# Mutating a minibinder against dihydrofolate reductase

Target, dihydrofolate reductase from Actinomycetes: MIGLIWAQSSTGVIGSDGKLPWHLPEDLKHFRALTAGATVLMGRRTWESLPPRFRPLPGRRNLVLSRTPQQDAETFPDLASALAAVAGDVWVIGGAAVYRAALPVADRVEVTEIQERFDGDTYAPSVGRTPDSAGAWQESTTGLHYRFLTWSWI

Starting design, a 70-residue minibinder: QEITIEEMEEIRKKFLKKFAPEFKRVGMKEEEADDVIFRFLTVAMMIAETKEEAKRAASEALEEYFEELQ

This is the structural model for those sequences.
């Protein structure tokens, strides 16, 4: 199973200056629950944005798309070679270019939609259709409003 | 329980105070240090099962990070 997971603002922002522009602990818990024990796949910039102590993300096999070796990670020059190395579930966790490259082969897309607007420099790809399911809007302990959206391709 | 916005602000203030000698030594502005602290807390919360574990993990990671600053 090839899954993509991200959180975005109402205008499609997924990041700003290499970080999340919001504090949304319910999304962090959601990410942990979906990715625990799985393989995670990311681009070099996302890998470099991880604090060194949390690189690789614990409890997960970490794969990095890069033409140069990355310390403590399995590195692949392209998406096809990385995906060929995984027998189980893989979750693409960023960045925007990797999401765009992986979307045509995705079995599942999980999006946390944040109702509020945020300024950012990085945007989510367009899935190109309405989600197959949408959870109810919820209020975070931080006051933000969010919901979980799912797309599935059997 | 999830970390509230008030708790997050208090943790960030405490970490800013704790690490001020280190980041000021290298000329890092408080705003930049606050962004680093927020980023480390965020990733710690992605991987830790409790907010107490997340705070401890972030503190340890920040100690290593600021110690290696040149």
């Amino acid at each position: 199973m090839i899954g993509l997971i991200w959180a975005q603002s109402s205008t499609g922002v997924i990041g700003s200056d290499g970080k999340l522009p919001w504090h949304l602990p319910e999304d962090l818990k959601h990410f942990r629950a979906l990715t625990a024990g799985a393989t995670v796949l990311m681009g070099r910039r996302t890998w470099e944005s991880l604090p060194p102590r949390f690189r690789p993300l614990p409890g997960r096999r970490n794969l990095v798309l890069s033409r140069t070796p990355q310390q403590d990670a399995e590195t692949f020059p392209d998406l096809a070679s990385a995906l060929a190395a995984v027998a189980g579930d893989v979750w693409v966790i960023g960045g925007a270019a990797v999401y765009r490259a992986a979307l045509p082969v995705a079995d599942r897309v999980e999006v946390t939609e944040i109702q509020e607007r945020f300024d950012g420099d990085t945007y989510a790809p367009s899935v190109g259709r309405t989600p197959d399911s949408a959870g109810a809007w919820q209020e975070s302990t931080t006051g933000l409003h969010y919901r979980f959206l799912t797309w599935s391709w059997i | 329980q999830e970390i509230t916005i008030e708790e997050m602000e208090e943790i960030r203030k405490k970490f800013l105070k704790k690490f001020a000698p280190e980041f000021k030594r290298v000329g890092m502005k408080e705003e930049e240090a606050d962004d680093v602290i927020f980023r480390f807390l965020t990733v710690a919360m992605m991987i830790a099962e409790t907010k107490e574990e997340a705070k401890r993990a972030a503190s340890e990671a920040l100690e290593e990070y600021f110690e290696e600053l040149q």

The site combined a helical stretch of the target, bearing Leu28, Phe31 and Arg32, with loops carrying Lys19 to His23, Pro51 to Pro58, and Thr141 and Thr142. The binder laid its second helix across this surface. Its third helix faced the target's Arg53 and Phe54, and its N-terminal end reached the two threonines.

All structures and outcomes here were computed, with each verdict resting on a modelled interface and none on an experiment. Each trial was built on and compared with the current lead, initially the starting design.

## Trial 1: A61E

The binder's Ala61, in helix 3, rested against the target's Arg53 and Phe54. With glutamate there, predicted binding was much weaker, and the mutation was dropped. The variant could not be placed reliably on the target. Although a nearby arginine might seem to invite an acid, the position probably had too little room for a longer, charged side chain.

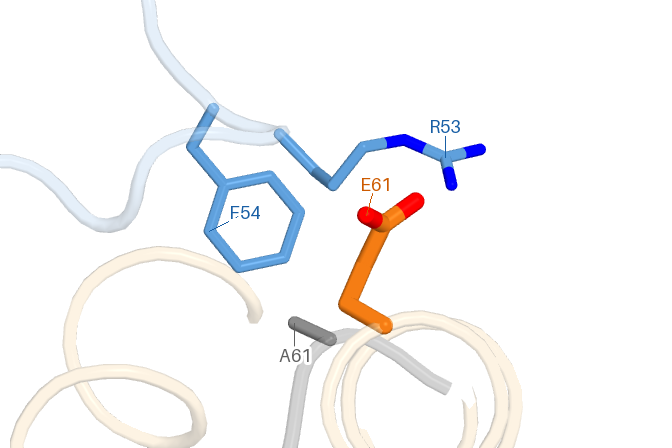
A61E beside the target's Arg53 and Phe54, with the old side chain in gray, the new one in orange and target residues in blue. Dashes in these pictures mark polar contacts in a single prediction; the text goes by what most predictions agree on, which may be fewer bonds.

## Trial 2: M8F

Met8, in the binder's first helix, touched the target's His23. Phenylalanine was predicted to be tolerated, without advantage, so methionine stayed. The new ring also met His23, but that histidine lost a hydrogen bond to the backbone of the binder's Ile3 and its contact with the binder's Phe38. Any benefit from the ring may have been cancelled by these losses.

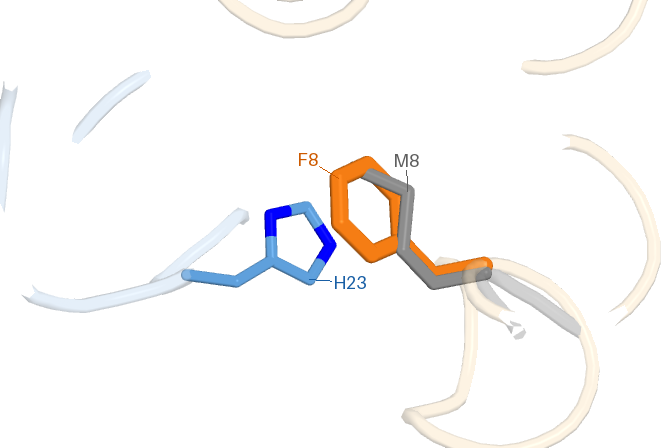
M8F and the target's His23.

## Trial 3: I5L/R39H

The binder's Ile5, in helix 1, lay against the target's Thr142, while Arg39, in helix 2, only grazed the target's Lys19, Ser49 and Pro51. The modelled interface improved, and the double mutant became the current lead.

Leu5 kept the threonine contact. His39 settled against Lys19 and Pro51 and hydrogen-bonded to the backbone of Ser49. Elsewhere, the binder's Glu2 gained a salt bridge to the target's Lys29, and Ile3 lost its backbone bond to the target's His23. A compact, largely neutral ring plausibly suited the lysine's neighborhood better than arginine, but neither mutation was tested alone.

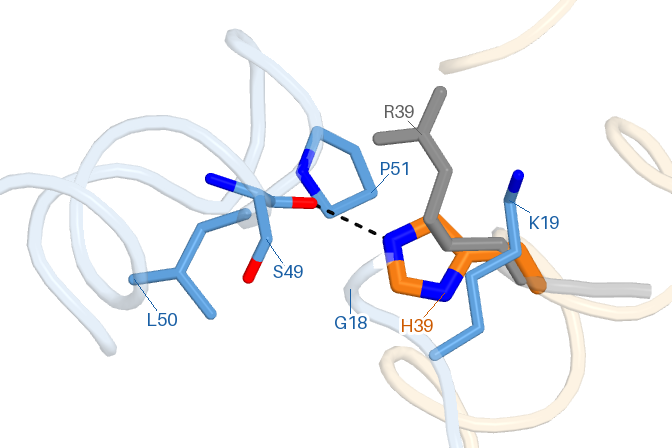
R39H among the target's Gly18, Lys19, Ser49, Leu50 and Pro51.

## Trial 4: H39E

The binder's His39 now contacted the target's Lys19, Pro51 and Ser49 backbone. When it became glutamate, computed binding went down sharply, and histidine was retained. Glu39 touched only Lys19. The binder's Asp35 gained a salt bridge to that lysine, while Glu2 lost its bridge to the target's Lys29. The ring's fit and hydrogen bond apparently mattered more than an opposite charge near Lys19.

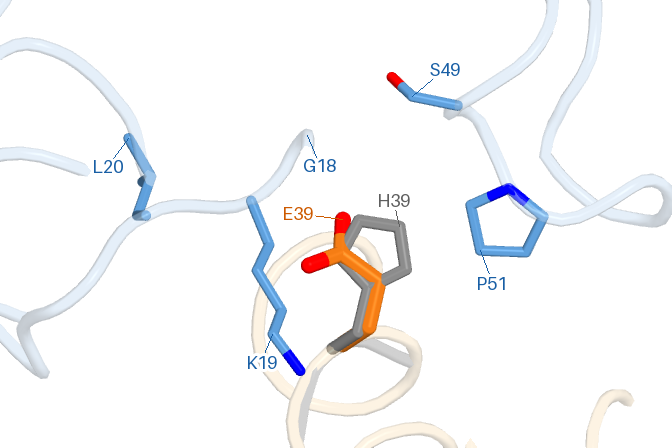
H39E with the target's Gly18, Lys19, Leu20, Ser49 and Pro51.

## Trial 5: E64K

Glu64, in the binder's third helix, lay along the target's Arg53 and formed a salt bridge with it. The charge reversal was predicted to be damaging and was discarded. Lys64 made no lasting contact with the target, and the binder's Glu60 also let go of Arg53. Repulsion between lysine and arginine probably disrupted the whole charged cluster.

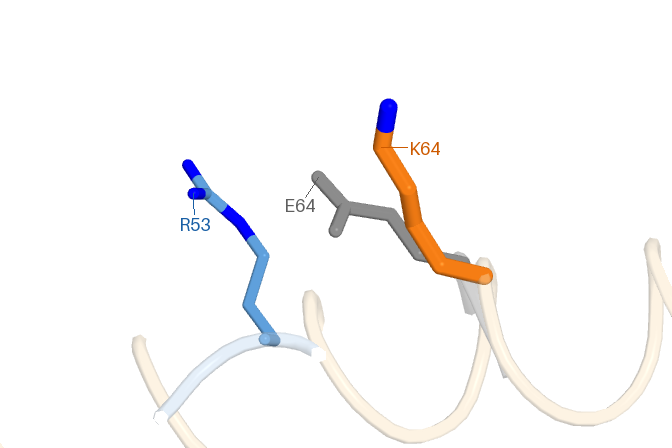
E64K and the target's Arg53.

## Trial 6: A44M

The binder's Ala44, in helix 2, sat against the target's Phe54. The methionine variant was predicted to bind far more weakly and was set aside. No dependable bound arrangement emerged. Methionine is hydrophobic enough for an aromatic partner, so size was the likelier problem: alanine may have filled all the available space.

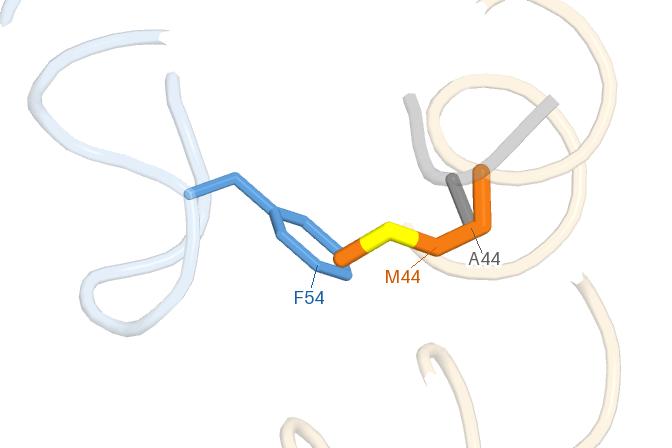
A44M, overlaid on the current lead's pose, with the target's Phe54.

## Trial 7: A61E/E64D

Both positions faced the target's Arg53: the binder's Ala61 touched it and Phe54, and Glu64 paired with its charge. The modelled interface deteriorated badly, leaving the current lead in place.

Both new acids formed salt bridges with Arg53, and Glu61 also reached its backbone and the target's Pro51. However, position 61 lost Phe54, Asp64 no longer lay along the arginine, and the binder's N-terminal contacts shifted. Extra polar bonds seemingly could not replace a close fit. The result agreed with A61E alone and left the effect of E64D unresolved.

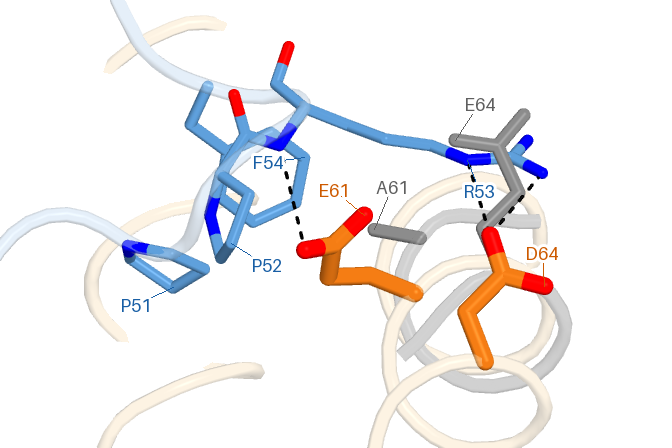
A61E/E64D near the target's Pro51, Pro52, Arg53 and Phe54.

## Trial 8: I47V

The binder's Ile47, in helix 2, contacted the target's Phe54 and Pro58. Shortening it to valine left computed binding about the same, and isoleucine was kept. Val47 reached both partners, suggesting that either branched hydrophobic residue could cover this patch.

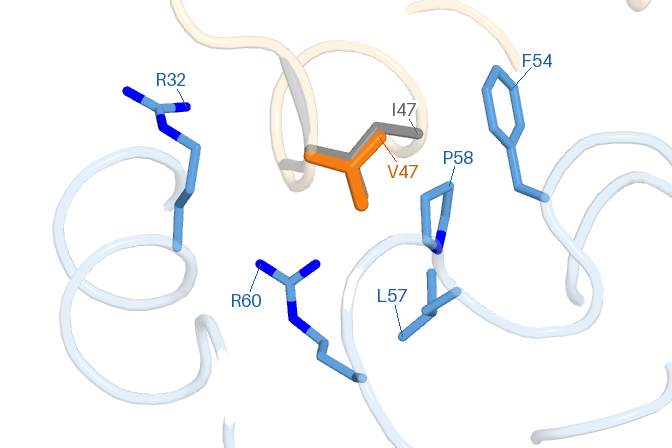
I47V with the target's Arg32, Phe54, Leu57, Pro58 and Arg60.

## Trial 9: A57I

Ala57, in the binder's third helix, was another neighbor of the target's Phe54. Predicted binding was stronger with isoleucine, and this variant took over as the current lead. Ile57 maintained the Phe54 contact, and the binder's Ile47 now also reached the target's Leu57. The larger side chain probably filled spare room beside the ring and tightened the surrounding hydrophobic cluster.

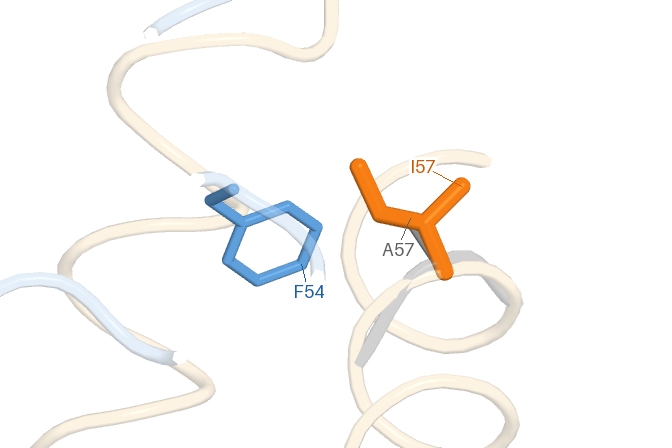
A57I and the target's Phe54.

## Trial 10: D35N

The binder's Asp35, in helix 2, merely brushed the target's Lys19. Removing its charge made no appreciable difference to predicted binding, so the mutation was not adopted. Asn35 was just as loosely associated with the lysine, implying that this peripheral charge contributed little.

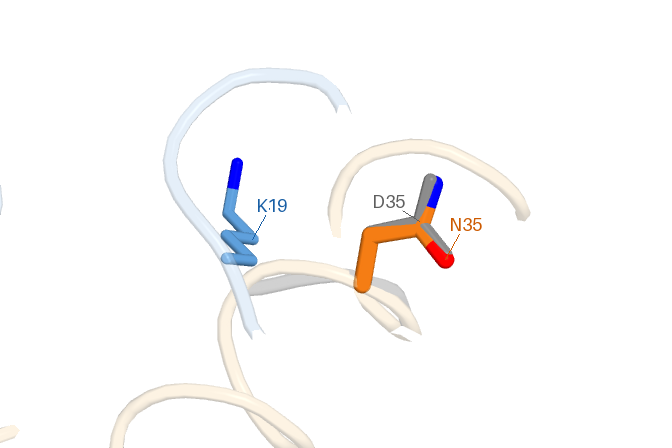
D35N and the target's Lys19.

## Trial 11: F38T/E49W

The binder's Phe38, in helix 2, leaned on the target's His23, and Glu49, in the following loop, had only a glancing contact with the target's Arg32. Computed binding went down, and neither mutation was carried forward.

Trp49 lay against Arg32, but Thr38 had no persistent partner, and the binder's Ile3 lost the target's Pro25. Giving up an aromatic contact may have cost more than the tryptophan supplied, although the two effects were not separated.

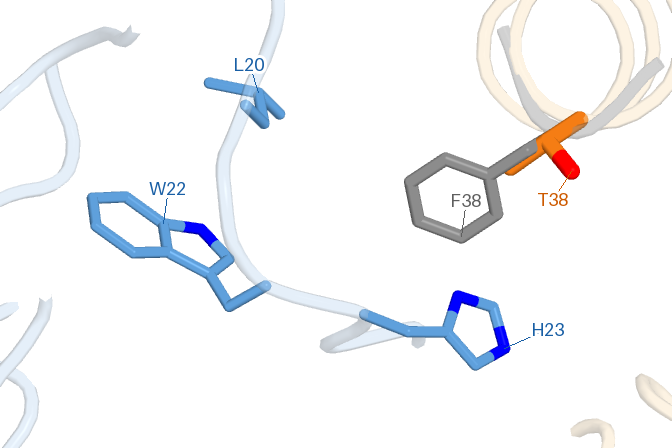
F38T near the target's Leu20, Trp22 and His23.

## Trial 12: L5V/F40I

The binder's Leu5 touched the target's Thr142, and Phe40, in helix 2, rested on the target's Pro51. Together, the mutations were predicted to be severely damaging, and the current lead stood.

Both smaller residues kept their partners. The binder's Glu2 and Ile3 lost contact with the target's Thr141 and Pro25, respectively, although Ile3 regained its backbone bond to His23. A looser N-terminal end or the missing ring beside proline could each have contributed.

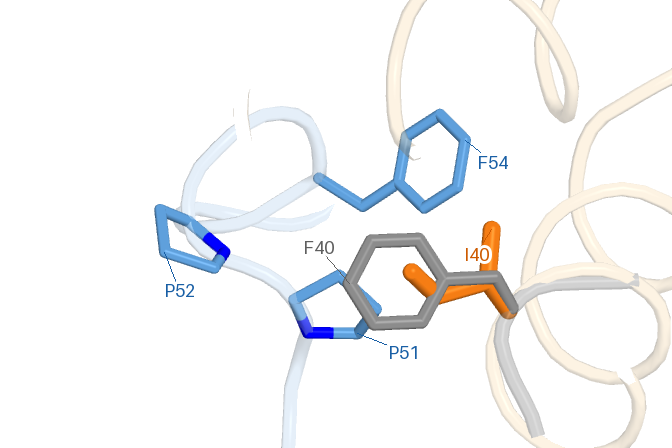
F40I beside the target's Pro51, Pro52 and Phe54.

## Trial 13: F40M

Here the binder's Phe40, the partner of the target's Pro51, was changed alone. The variant was predicted to bind more weakly and was not kept. Met40 still touched Pro51, and the binder's Leu5 even gained a backbone hydrogen bond with the target's Thr141, so the contacts did not explain the decline. Aromatic faces stack well against proline, which could account for a preference for phenylalanine here and would also fit trial 12.

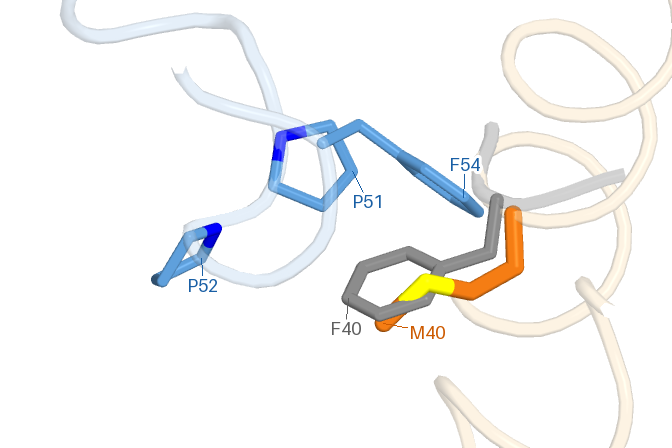
F40M beside the target's Pro51, Pro52 and Phe54.

## Trial 14: A61W

The binder's Ala61 still nestled against the target's Arg53 and Phe54. With tryptophan, predicted binding fell steeply, and alanine remained. The model found no convincing placement for this variant. Since both an acid and a large aromatic had fared poorly, limited space was the simplest shared explanation.

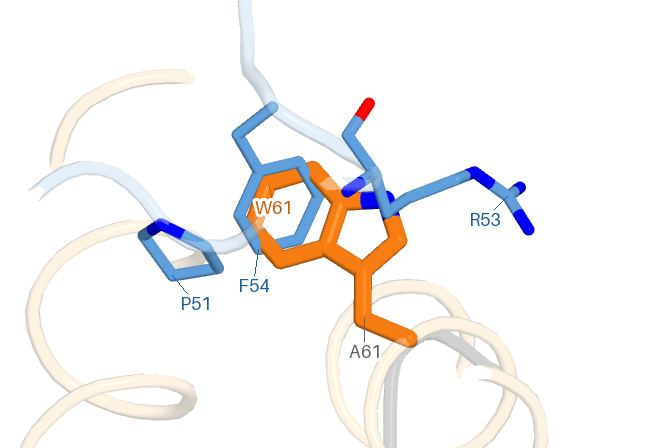
A61W, overlaid on the current lead's pose, with the target's Pro51, Arg53 and Phe54.

## Trial 15: M45G

The binder's Met45, in helix 2, touched the target's His23 and Leu28 and hydrogen-bonded through its backbone to Arg32. Glycine was predicted to be advantageous, and the variant became the current lead.

Gly45 gave up the side-chain contacts but kept the bond to Arg32. The binder's Thr42 gained a hydrogen bond to His23, and Leu5 formed a backbone-to-backbone bond with the target's Thr141, while Glu2 lost the target's Glu26 and Lys29. Glycine usually destabilizes helices, but here removing bulk may have let the binder seat better.

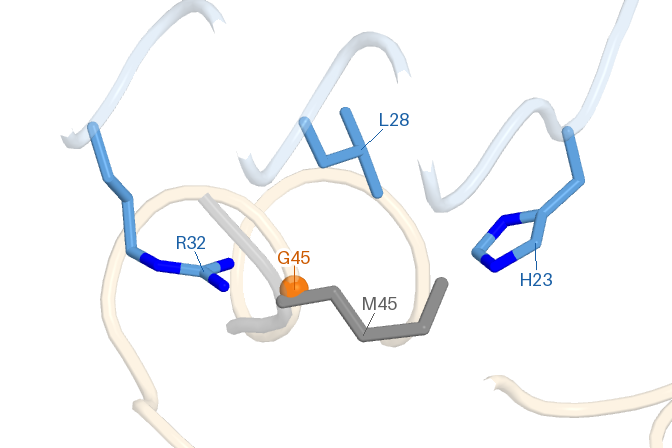
M45G with the target's His23, Leu28 and Arg32.

## Trial 16: D35N

This mutation was repeated on the new lead, where the binder's Asp35 still only skimmed the target's Lys19. Computed binding again stayed essentially level, and aspartate was retained. Asn35 remained marginal to the interface, supporting the view that its charge mattered little.

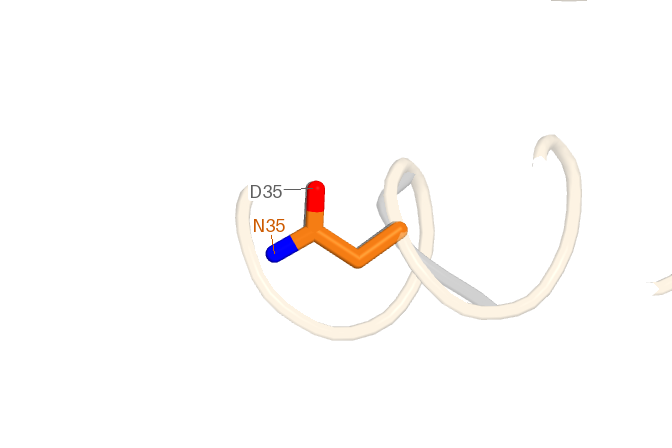
Close-up of D35N in the binder.

## Trial 17: I57A/E64V

The binder's Ile57 contacted the target's Phe54, and Glu64 formed its salt bridge with the target's Arg53. The modelled interface deteriorated greatly, and the pair was rejected.

Ala57 and Val64 still touched their respective partners, but the salt bridge from position 64 was gone. The binder's N-terminal end also rearranged, releasing the target's Pro25 and Thr141 in favor of His23 and Arg32. Trials 5 and 9 suggested that both mutations could have contributed, though their shares were unknown.

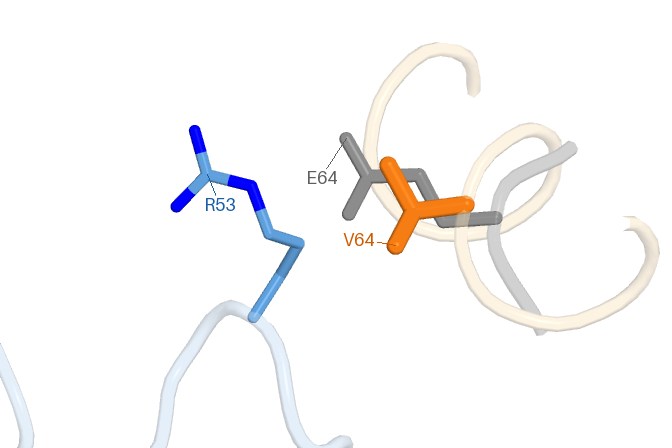
E64V and the target's Arg53.

## The final design

The best design overall came from trial 15 and carried I5L/R39H/M45G/A57I. It was predicted to bind far more tightly than the starting design, and its interface was modelled with confidence.

Final sequence: QEITLEEMEEIRKKFLKKFAPEFKRVGMKEEEADDVIFHFLTVAGMIAETKEEAKRIASEALEEYFEELQ

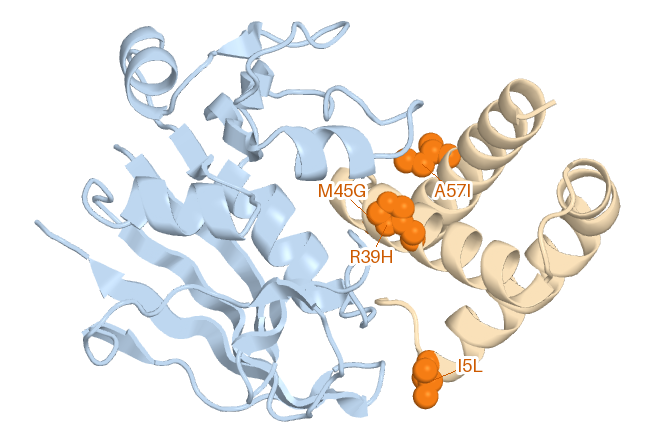
The whole final complex, with the target in pale blue, the binder in pale orange and side chains that differ from the start as orange spheres.

## What the predictions favor

Around the target's Phe54, the predictions favor hydrophobic residues matched to the available space. Binder positions 44 and 61 suit alanine, 57 benefits from isoleucine, and 47 accepts isoleucine or valine, with Val43 completing the cluster. The target's Arg53 suits the binder's Glu60 and Glu64. Near the target's Pro51, the preferred residues are phenylalanine at binder position 40 and histidine at 39, which also bonds to the target's Ser49 backbone.

Along the target's His23, Leu28, Phe31 and Arg32, the best model uses the binder's Phe38 and Met46 for nonpolar contact, Thr42 for a hydrogen bond, and the backbones of Gly45 and Ala48 to hold the arginine. Glycine is favored over methionine at 45. The binder's N-terminal residues, including Leu5, engage the target's Thr141 and Thr142, while positions 8 and 35 tolerate the substitutions tried.

The predictions argue against bulk at binder positions 44 and 61, glutamate at 39 or 61, a positive charge at 64, and loss of the ring at 40. They favor a close fit over adding salt bridges at its expense.